# A nanobody against a PilZ domain-containing protein

The nanobody covers a surface of mixed character on a PilZ domain-containing protein from Acidobacteriota: an N-terminal loop with charged and aromatic side chains, and hydrophobic strand residues bordered by further loops. All structures and binding outcomes here come from computation, not from measurement.

Target sequence: MTMQSPANTRRWPRYPVNLPVSILLCDGPKEKHVSGLGIEISEGGMSLYAGIPLQPGDLTEIEFSQPHHARITAVVRNRTGYWFGLEFISRLLS

Starting nanobody: QVQLVESGGGLVQAGGSLRLSCAASGSISSIAIMGWYRQAPGKERELVAAILILFGIKYYADSVKGRFTISRDNAKNTVYLQMNSLKPEDTAVYYCAARDLPERYDYWGQGTQVTVSS

Backbone model:
Amino acid sequence: MTMQSPANTRRWPRYPVNLPVSILLCDGPKEKHVSGLGIEISEGGMSLYAGIPLQPGDLTEIEFSQPHHARITAVVRNRTGYWFGLEFISRLLS
Amino acid sequence: QVQLVESGGGLVQAGGSLRLSCAASGSISSIAIMGWYRQAPGKERELVAAILILFGIKYYADSVKGRFTISRDNAKNTVYLQMNSLKPEDTAVYYCAARDLPERYDYWGQGTQVTVSS
């Protein structure tokens, strides 16, 4: 699985990672957090593996505790089985 | 509407050190990544080091690993490049650069010359 070739059009790098993440699932008024594993990250997105029911177009929040505690809103752009490609959006985009 | 102001370049002997600074102003809350590119005469501009702002993850080109360190001062919205064990091949114009979200525009400083003499 190849995210994108950095030699073609990218100005900024992609970073292979092993980043534990927490993925927000909003099912009506209840929020759940499901564990996943980030495998690549860039300034504008990430890919991850998780057992979650999100589909392309869905919004979610990704939470990280390492190396710092951080949160970001993302939209699902691609899905293949348990693999998800996410695009980061500013927390004010929705 | 992000401005980047670089400082710290100059002339130094091989084996020496310099610290570059890049202060960001304007719509800085939207910045996703900041870093340093360099361009030597007759060569293409290359990414030297970068830091993902939200995540703190750092990138270094292979040619500078172990010698250069990128860091960030959140309170001053300033990114630094500490350059140690400088070599003549590090001679270049160094540019601070940043990309915002969601518009994904790249902003560039004016560049600062670093010259490493043998």
């Amino acid at each position: 699985m190849t995210m994108q070739s950095p030699a073609n059009t990218r100005r900024w790098p992609r970073y292979p990672v092993n980043l534990p993440v927490s993925i927000l699932l909003c099912d009506g008024p209840k929020e759940k957090h499901v564990s996943g594993l980030g495998i690549e990250i860039s300034e504008g997105g990430m890919s991850l593996y998780a057992g979650i029911p999100l589909q392309p177009g869905d919004l979610t929040e990704i939470e990280f505790s390492q190396p710092h505690h951080a949160r970001i809103t993302a939209v699902v752009r691609n899905r293949t089985g348990y693999w998800f490609g996410l695009e980061f959006i500013s927390r004010l985009l929705s | 509407q992000v401005q980047l102001v670089e400082s710290g370049g100059g002339l130094v002997q091989a084996g020496g050190s310099l610290r570059l600074s890049c202060a960001a102003s304007g719509s800085i809350s939207s910045i996703a990544i900041m870093g340093w590119y360099r361009q030597a005469p007759g060569k293409e501009r290359e990414l030297v080091a970068a830091i993902l702002i939200l995540f703190g993850i750092k990138y270094y080109a292979d040619s500078v690993k172990g010698r250069f360190t990128i860091s960030r001062d959140n309170a001053k919205n300033t990114v630094y490049l500490q350059m140690n064990s400088l070599k003549p091949e590090d001679t270049a114009v160094y540019y601070c650069a940043a990309r915002d979200l969601p518009e994904r525009y790249d902003y560039w400083g004016q560049g600062t010359q670093v010259t490493v003499s043998s």

Numbering is sequential along each chain, not by an antibody scheme. Replacements are always in the binder, and each variant is compared with the baseline, the best design so far.

## The target's N-terminal loop and central turn

Replacing aspartate 106 with valine in CDR3 sharply reduces predicted binding. Asp106 forms a salt bridge with target Arg11 and a hydrogen bond to target Trp12. Valine can make neither, which may explain why the variant has no reliable pose.

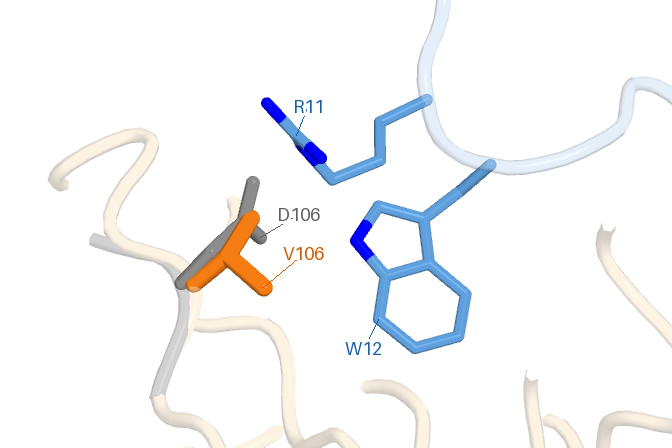
Aspartate 106 to valine, laid onto the baseline pose near Arg11 and Trp12, with the old side chain gray, the new one orange and target residues blue. The close-ups each come from a single predicted structure, whose polar contacts are dashed; a bond that most other predictions lack is treated as absent in the text.

With leucine 52 changed to aspartate in CDR2, the design is far less likely to bind, by the model. Leu52 rests against target Tyr15, Ser42 and Glu43. Aspartate would remove nonpolar surface and bring a like charge near Glu43, and no dependable pose emerges.

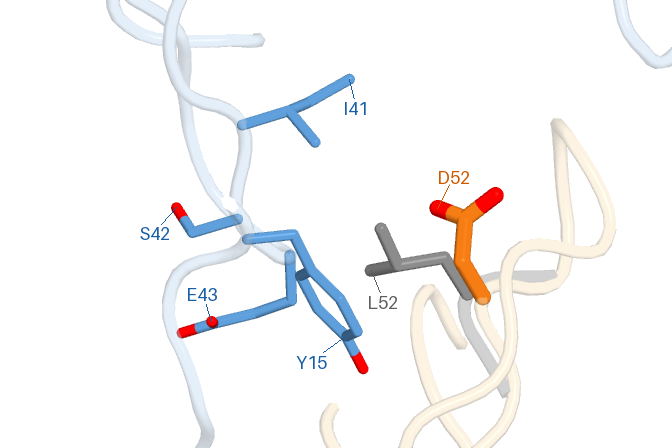
Leucine 52 to aspartate, laid onto the baseline pose beside target Tyr15, Ile41, Ser42 and Glu43.

## The hydrophobic patch and its rim

The next variant combines phenylalanine 55 to tryptophan and isoleucine 57 to leucine in CDR2 with proline 102 to valine in CDR3. Predicted binding is improved, and this becomes the baseline. Trp55 keeps contact with target Ile41, Phe64 and Phe88 and adds Leu19. Leu57 stays on target Tyr15, while Val102 reaches target Arg91, where proline had no steady partner. Broader packing may outweigh the lost salt bridge between binder Arg99 and target Glu43, but this variant cannot apportion credit.

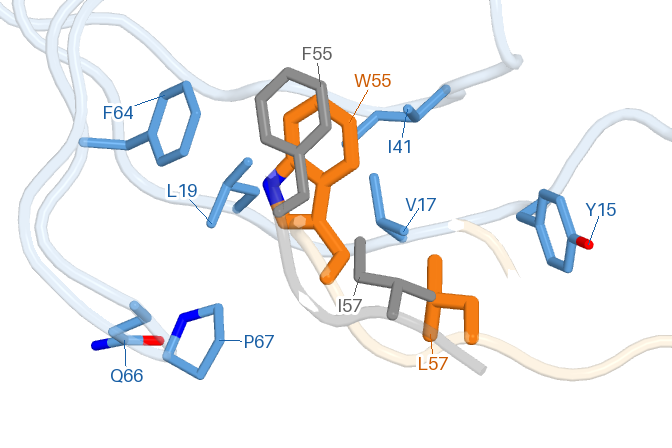
Phenylalanine 55 to tryptophan and isoleucine 57 to leucine, with target residues including Tyr15, Leu19, Ile41 and Phe64.

Glycine 56 to glutamate, in CDR2, is expected to enhance affinity and is carried forward. Glycine has no persistent contact, whereas Glu56 lies against target Pro67 and hydrogen-bonds to His68, plausibly securing the rim of the patch. Binder Leu101 also meets target Leu92.

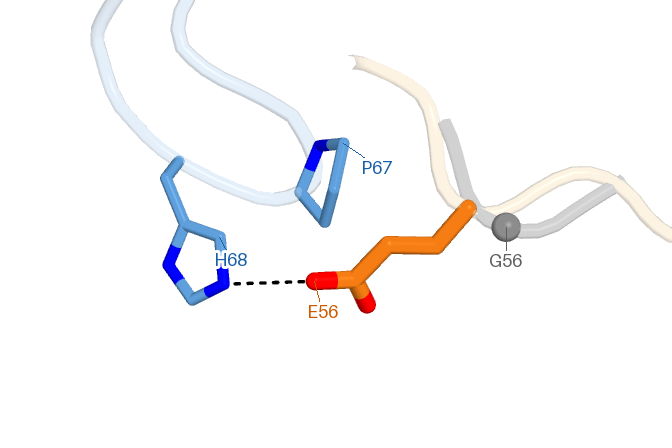
Glycine 56 to glutamate beside target Pro67 and His68.

## CDR1 and its surroundings

Isoleucine 33 to tyrosine in CDR1, together with alanine 50 to aspartate and lysine 58 to isoleucine in CDR2, is expected to hurt badly. Ile33 and Ala50 both sit against target Trp12 and Pro13, and Ile33 also meets Glu43; Lys58 only grazes target Tyr15. The variant cannot be placed with confidence. Added bulk or buried charge could be responsible, but the effects are not separable.

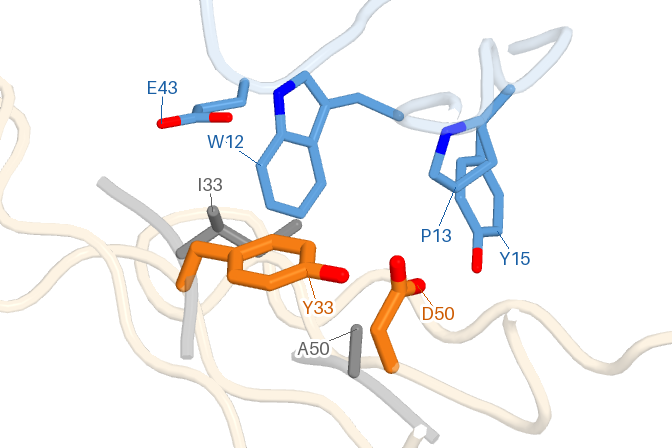
Isoleucine 33 to tyrosine and alanine 50 to aspartate near target Trp12, Pro13, Tyr15 and Glu43.

For serine 29 to valine in CDR1, predicted binding is greatly reduced. Serine only brushes target Arg91, Leu92 and Leu93, and valine has no lasting contact. The pose shifts, however, and binder Ala32 and Ile33 lose target Glu43 as other contacts form. The effect may be indirect, through the shape of the loop.

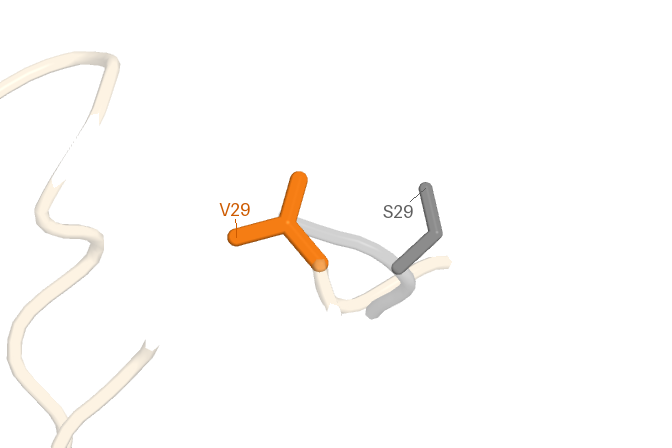
Serine 29 to valine, with the old binder laid onto the new pose and no target residue close enough to draw.

Changing glycine 35 to tyrosine, at the end of CDR1, makes binding much less likely in the model. Gly35 lies just within reach of target Trp12. An aromatic ring probably crowds the space that tryptophan occupies, and no convincing pose remains.

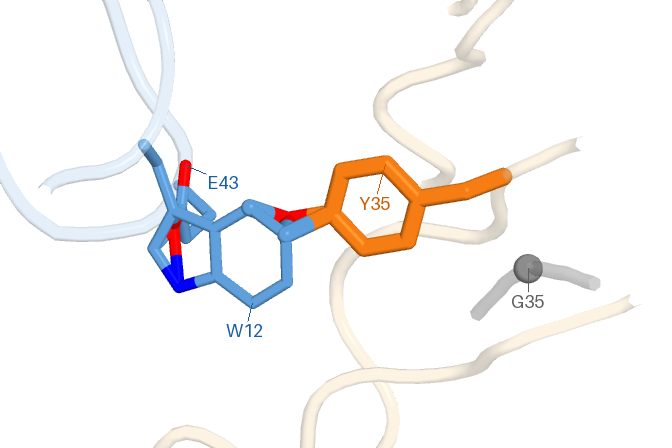
Glycine 35 to tyrosine near target Trp12 and Glu43.

Alanine 32 to isoleucine, isoleucine 33 to alanine and glutamate 56 to glycine together leave predicted binding about unchanged, so the baseline stands. Ile32 keeps target Glu43, Ala33 retains only target Trp12, and Gly56 gives up target Pro67 and His68. Compensation among the replacements is possible, but the contacts do not clearly account for the even result.

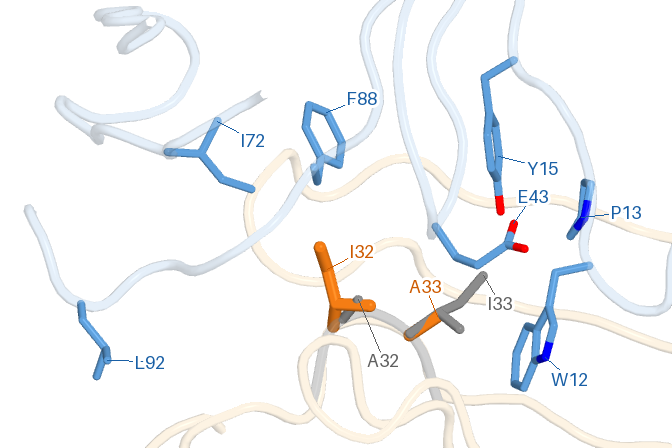
Alanine 32 to isoleucine and isoleucine 33 to alanine, with target residues including Trp12, Pro13 and Glu43.

## The target's histidine loop

Glutamate 56 to arginine is expected to reduce affinity substantially. Arg56 still touches target His68 but loses the hydrogen bond and the Pro67 contact. Binder Leu52 also leaves target Ile41, and polar contacts gained elsewhere do not appear to compensate. A long, positive side chain may suit this rim poorly.

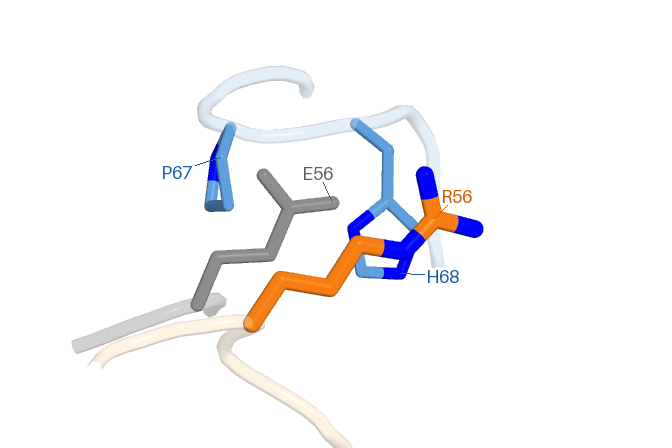
Glutamate 56 to arginine beside target Pro67 and His68.

With leucine 54 changed to phenylalanine in CDR2, the design is more likely to bind, by the model, and becomes the baseline. Leucine contacts target Phe64, Ala70 and Leu92; phenylalanine keeps the latter two and trades Phe64 for Pro67 and His68. Binder Trp55 gains target Leu92, while Glu56 loses its contacts. The ring seems to take over the rim, offering a flat face to proline and histidine.

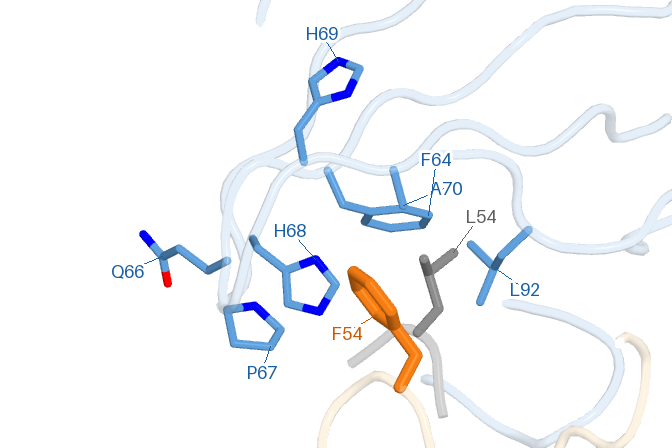
Leucine 54 to phenylalanine, with target residues including Phe64, Pro67, His68, Ala70 and Leu92.

## Around target Tyr15

On its own, isoleucine 33 to tyrosine strongly reduces predicted binding. Tyr33 keeps target Trp12, Pro13 and Glu43, adds Tyr15 and hydrogen-bonds to the Pro13 backbone. However, binder Leu52 loses target Ile41, and binder Phe54 loses target Pro67. The larger ring may gain local contacts at the cost of seating CDR2.

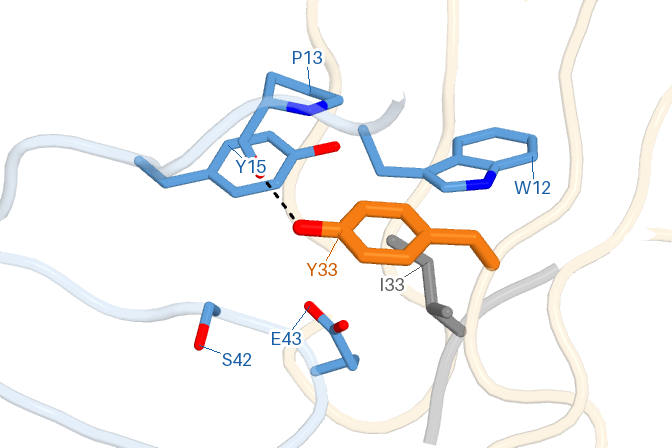
Isoleucine 33 to tyrosine among target Trp12, Pro13, Tyr15, Ser42 and Glu43.

Returning leucine 57 to isoleucine is expected to hurt, so leucine stays. Both touch target Tyr15. Binder Ala50 loses target Pro13, while framework Tyr37 and Trp108 gain packing on target Arg11. Branching nearer the backbone may alter the fit, though the contacts offer no clear explanation.

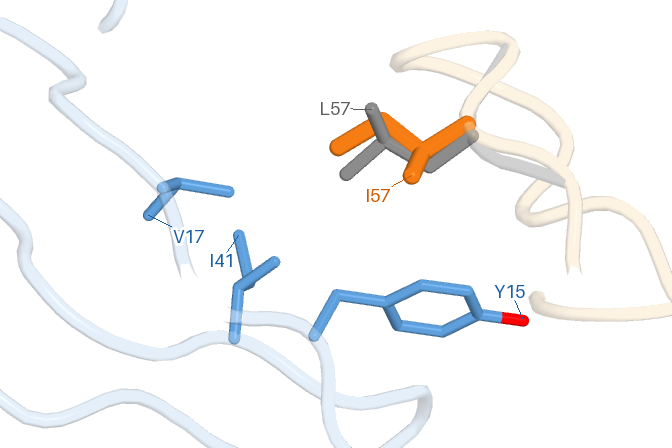
Leucine 57 to isoleucine near target Tyr15, Val17 and Ile41.

## The hydrophobic patch and target Glu87

A variant with tryptophan 55 to tyrosine, leucine 57 to phenylalanine and, in CDR3, arginine 104 to leucine is far less likely to bind in the model. The replacements put a hydroxyl into the hydrophobic patch, add bulk beside target Tyr15, and remove a salt bridge to target Glu87 and a hydrogen bond to the Phe88 backbone. Any of these could underlie the lack of a reliable pose.

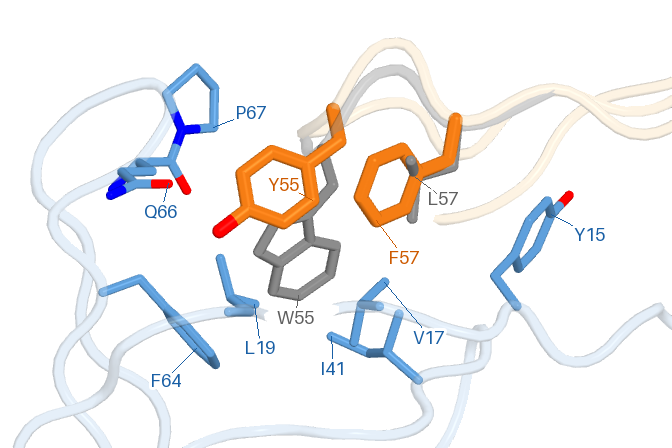
Tryptophan 55 to tyrosine and leucine 57 to phenylalanine, laid onto the baseline pose near target Tyr15, Leu19, Ile41 and Phe64.

Predicted binding is essentially unchanged by tryptophan 55 to phenylalanine, and the baseline keeps tryptophan. Phe55 holds target Leu19, Ile41 and Phe64 but loses Phe88 and Leu92, suggesting that covering the core of the patch is sufficient.

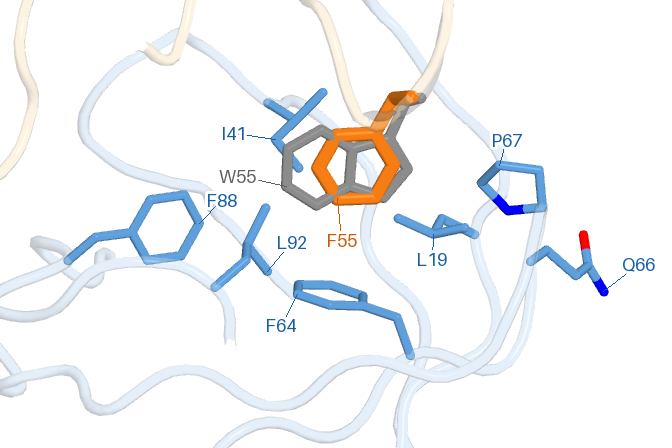
Tryptophan 55 to phenylalanine, with target residues including Leu19, Ile41, Phe64, Phe88 and Leu92.

Arginine 104 to glutamine is expected to make little difference to affinity and is not adopted. A hydrogen bond to target Glu87 replaces the salt bridge, and the bond to the Phe88 backbone disappears. Binder Arg45 also approaches the like-charged target Arg11. A neutral polar partner for Glu87 appears adequate.

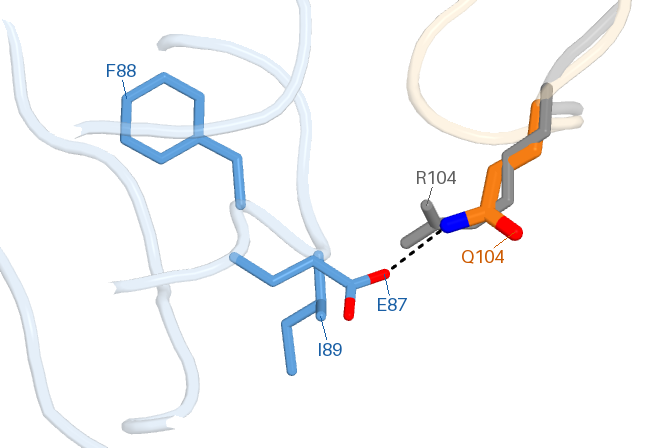
Arginine 104 to glutamine beside target Glu87, Phe88 and Ile89.

Combining leucine 52 to isoleucine, tryptophan 55 to phenylalanine and leucine 101 to methionine in CDR3 greatly reduces predicted binding. Ile52 keeps target Tyr15 and Ser42 but loses Ile41 and Glu43. Phe55 remains in the patch, and Met101 extends from target Phe88 to Ile72, Ser90 and Arg91. Since Phe55 alone is neutral, suspicion falls on the other replacements or the combination.

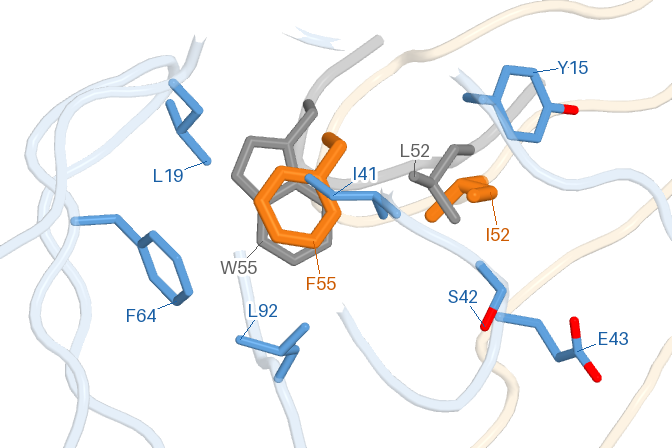
Leucine 52 to isoleucine and tryptophan 55 to phenylalanine, with target residues including Tyr15, Ile41, Glu43 and Phe64.

## What the target asks of a binder

The best design carries Phe54, Trp55, Glu56, Leu57 and Val102. Its interface is confidently modelled, and its predicted binding is much improved over the start.

Final nanobody: QVQLVESGGGLVQAGGSLRLSCAASGSISSIAIMGWYRQAPGKERELVAAILIFWELKYYADSVKGRFTISRDNAKNTVYLQMNSLKPEDTAVYYCAARDLVERYDYWGQGTQVTVSS

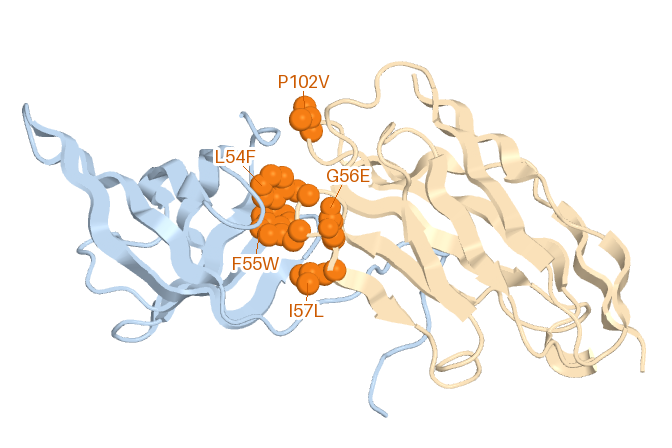
The final complex, with the target pale blue, the binder pale orange and side chains that differ from the start as orange spheres.

The predictions favor a hydrophobic CDR2: leucine at 52 across target Tyr15 and Ile41 to Glu43, phenylalanine at 54 against target Pro67 and His68, tryptophan or phenylalanine at 55 on target Leu19, Ile41 and Phe64, and leucine at 57 beside target Tyr15. Glutamate at 56 is favored before Phe54 is introduced, but has no steady contact afterward.

Around target Trp12, the model prefers compact residues at binder positions 33 and 35 and a hydrogen-bonding aspartate at 106. Target Glu87 accepts arginine or glutamine at 104. The predictions argue against tyrosine at 33 or 35, aspartate at 52, arginine at 56, isoleucine at 57, and valine at 29 or 106.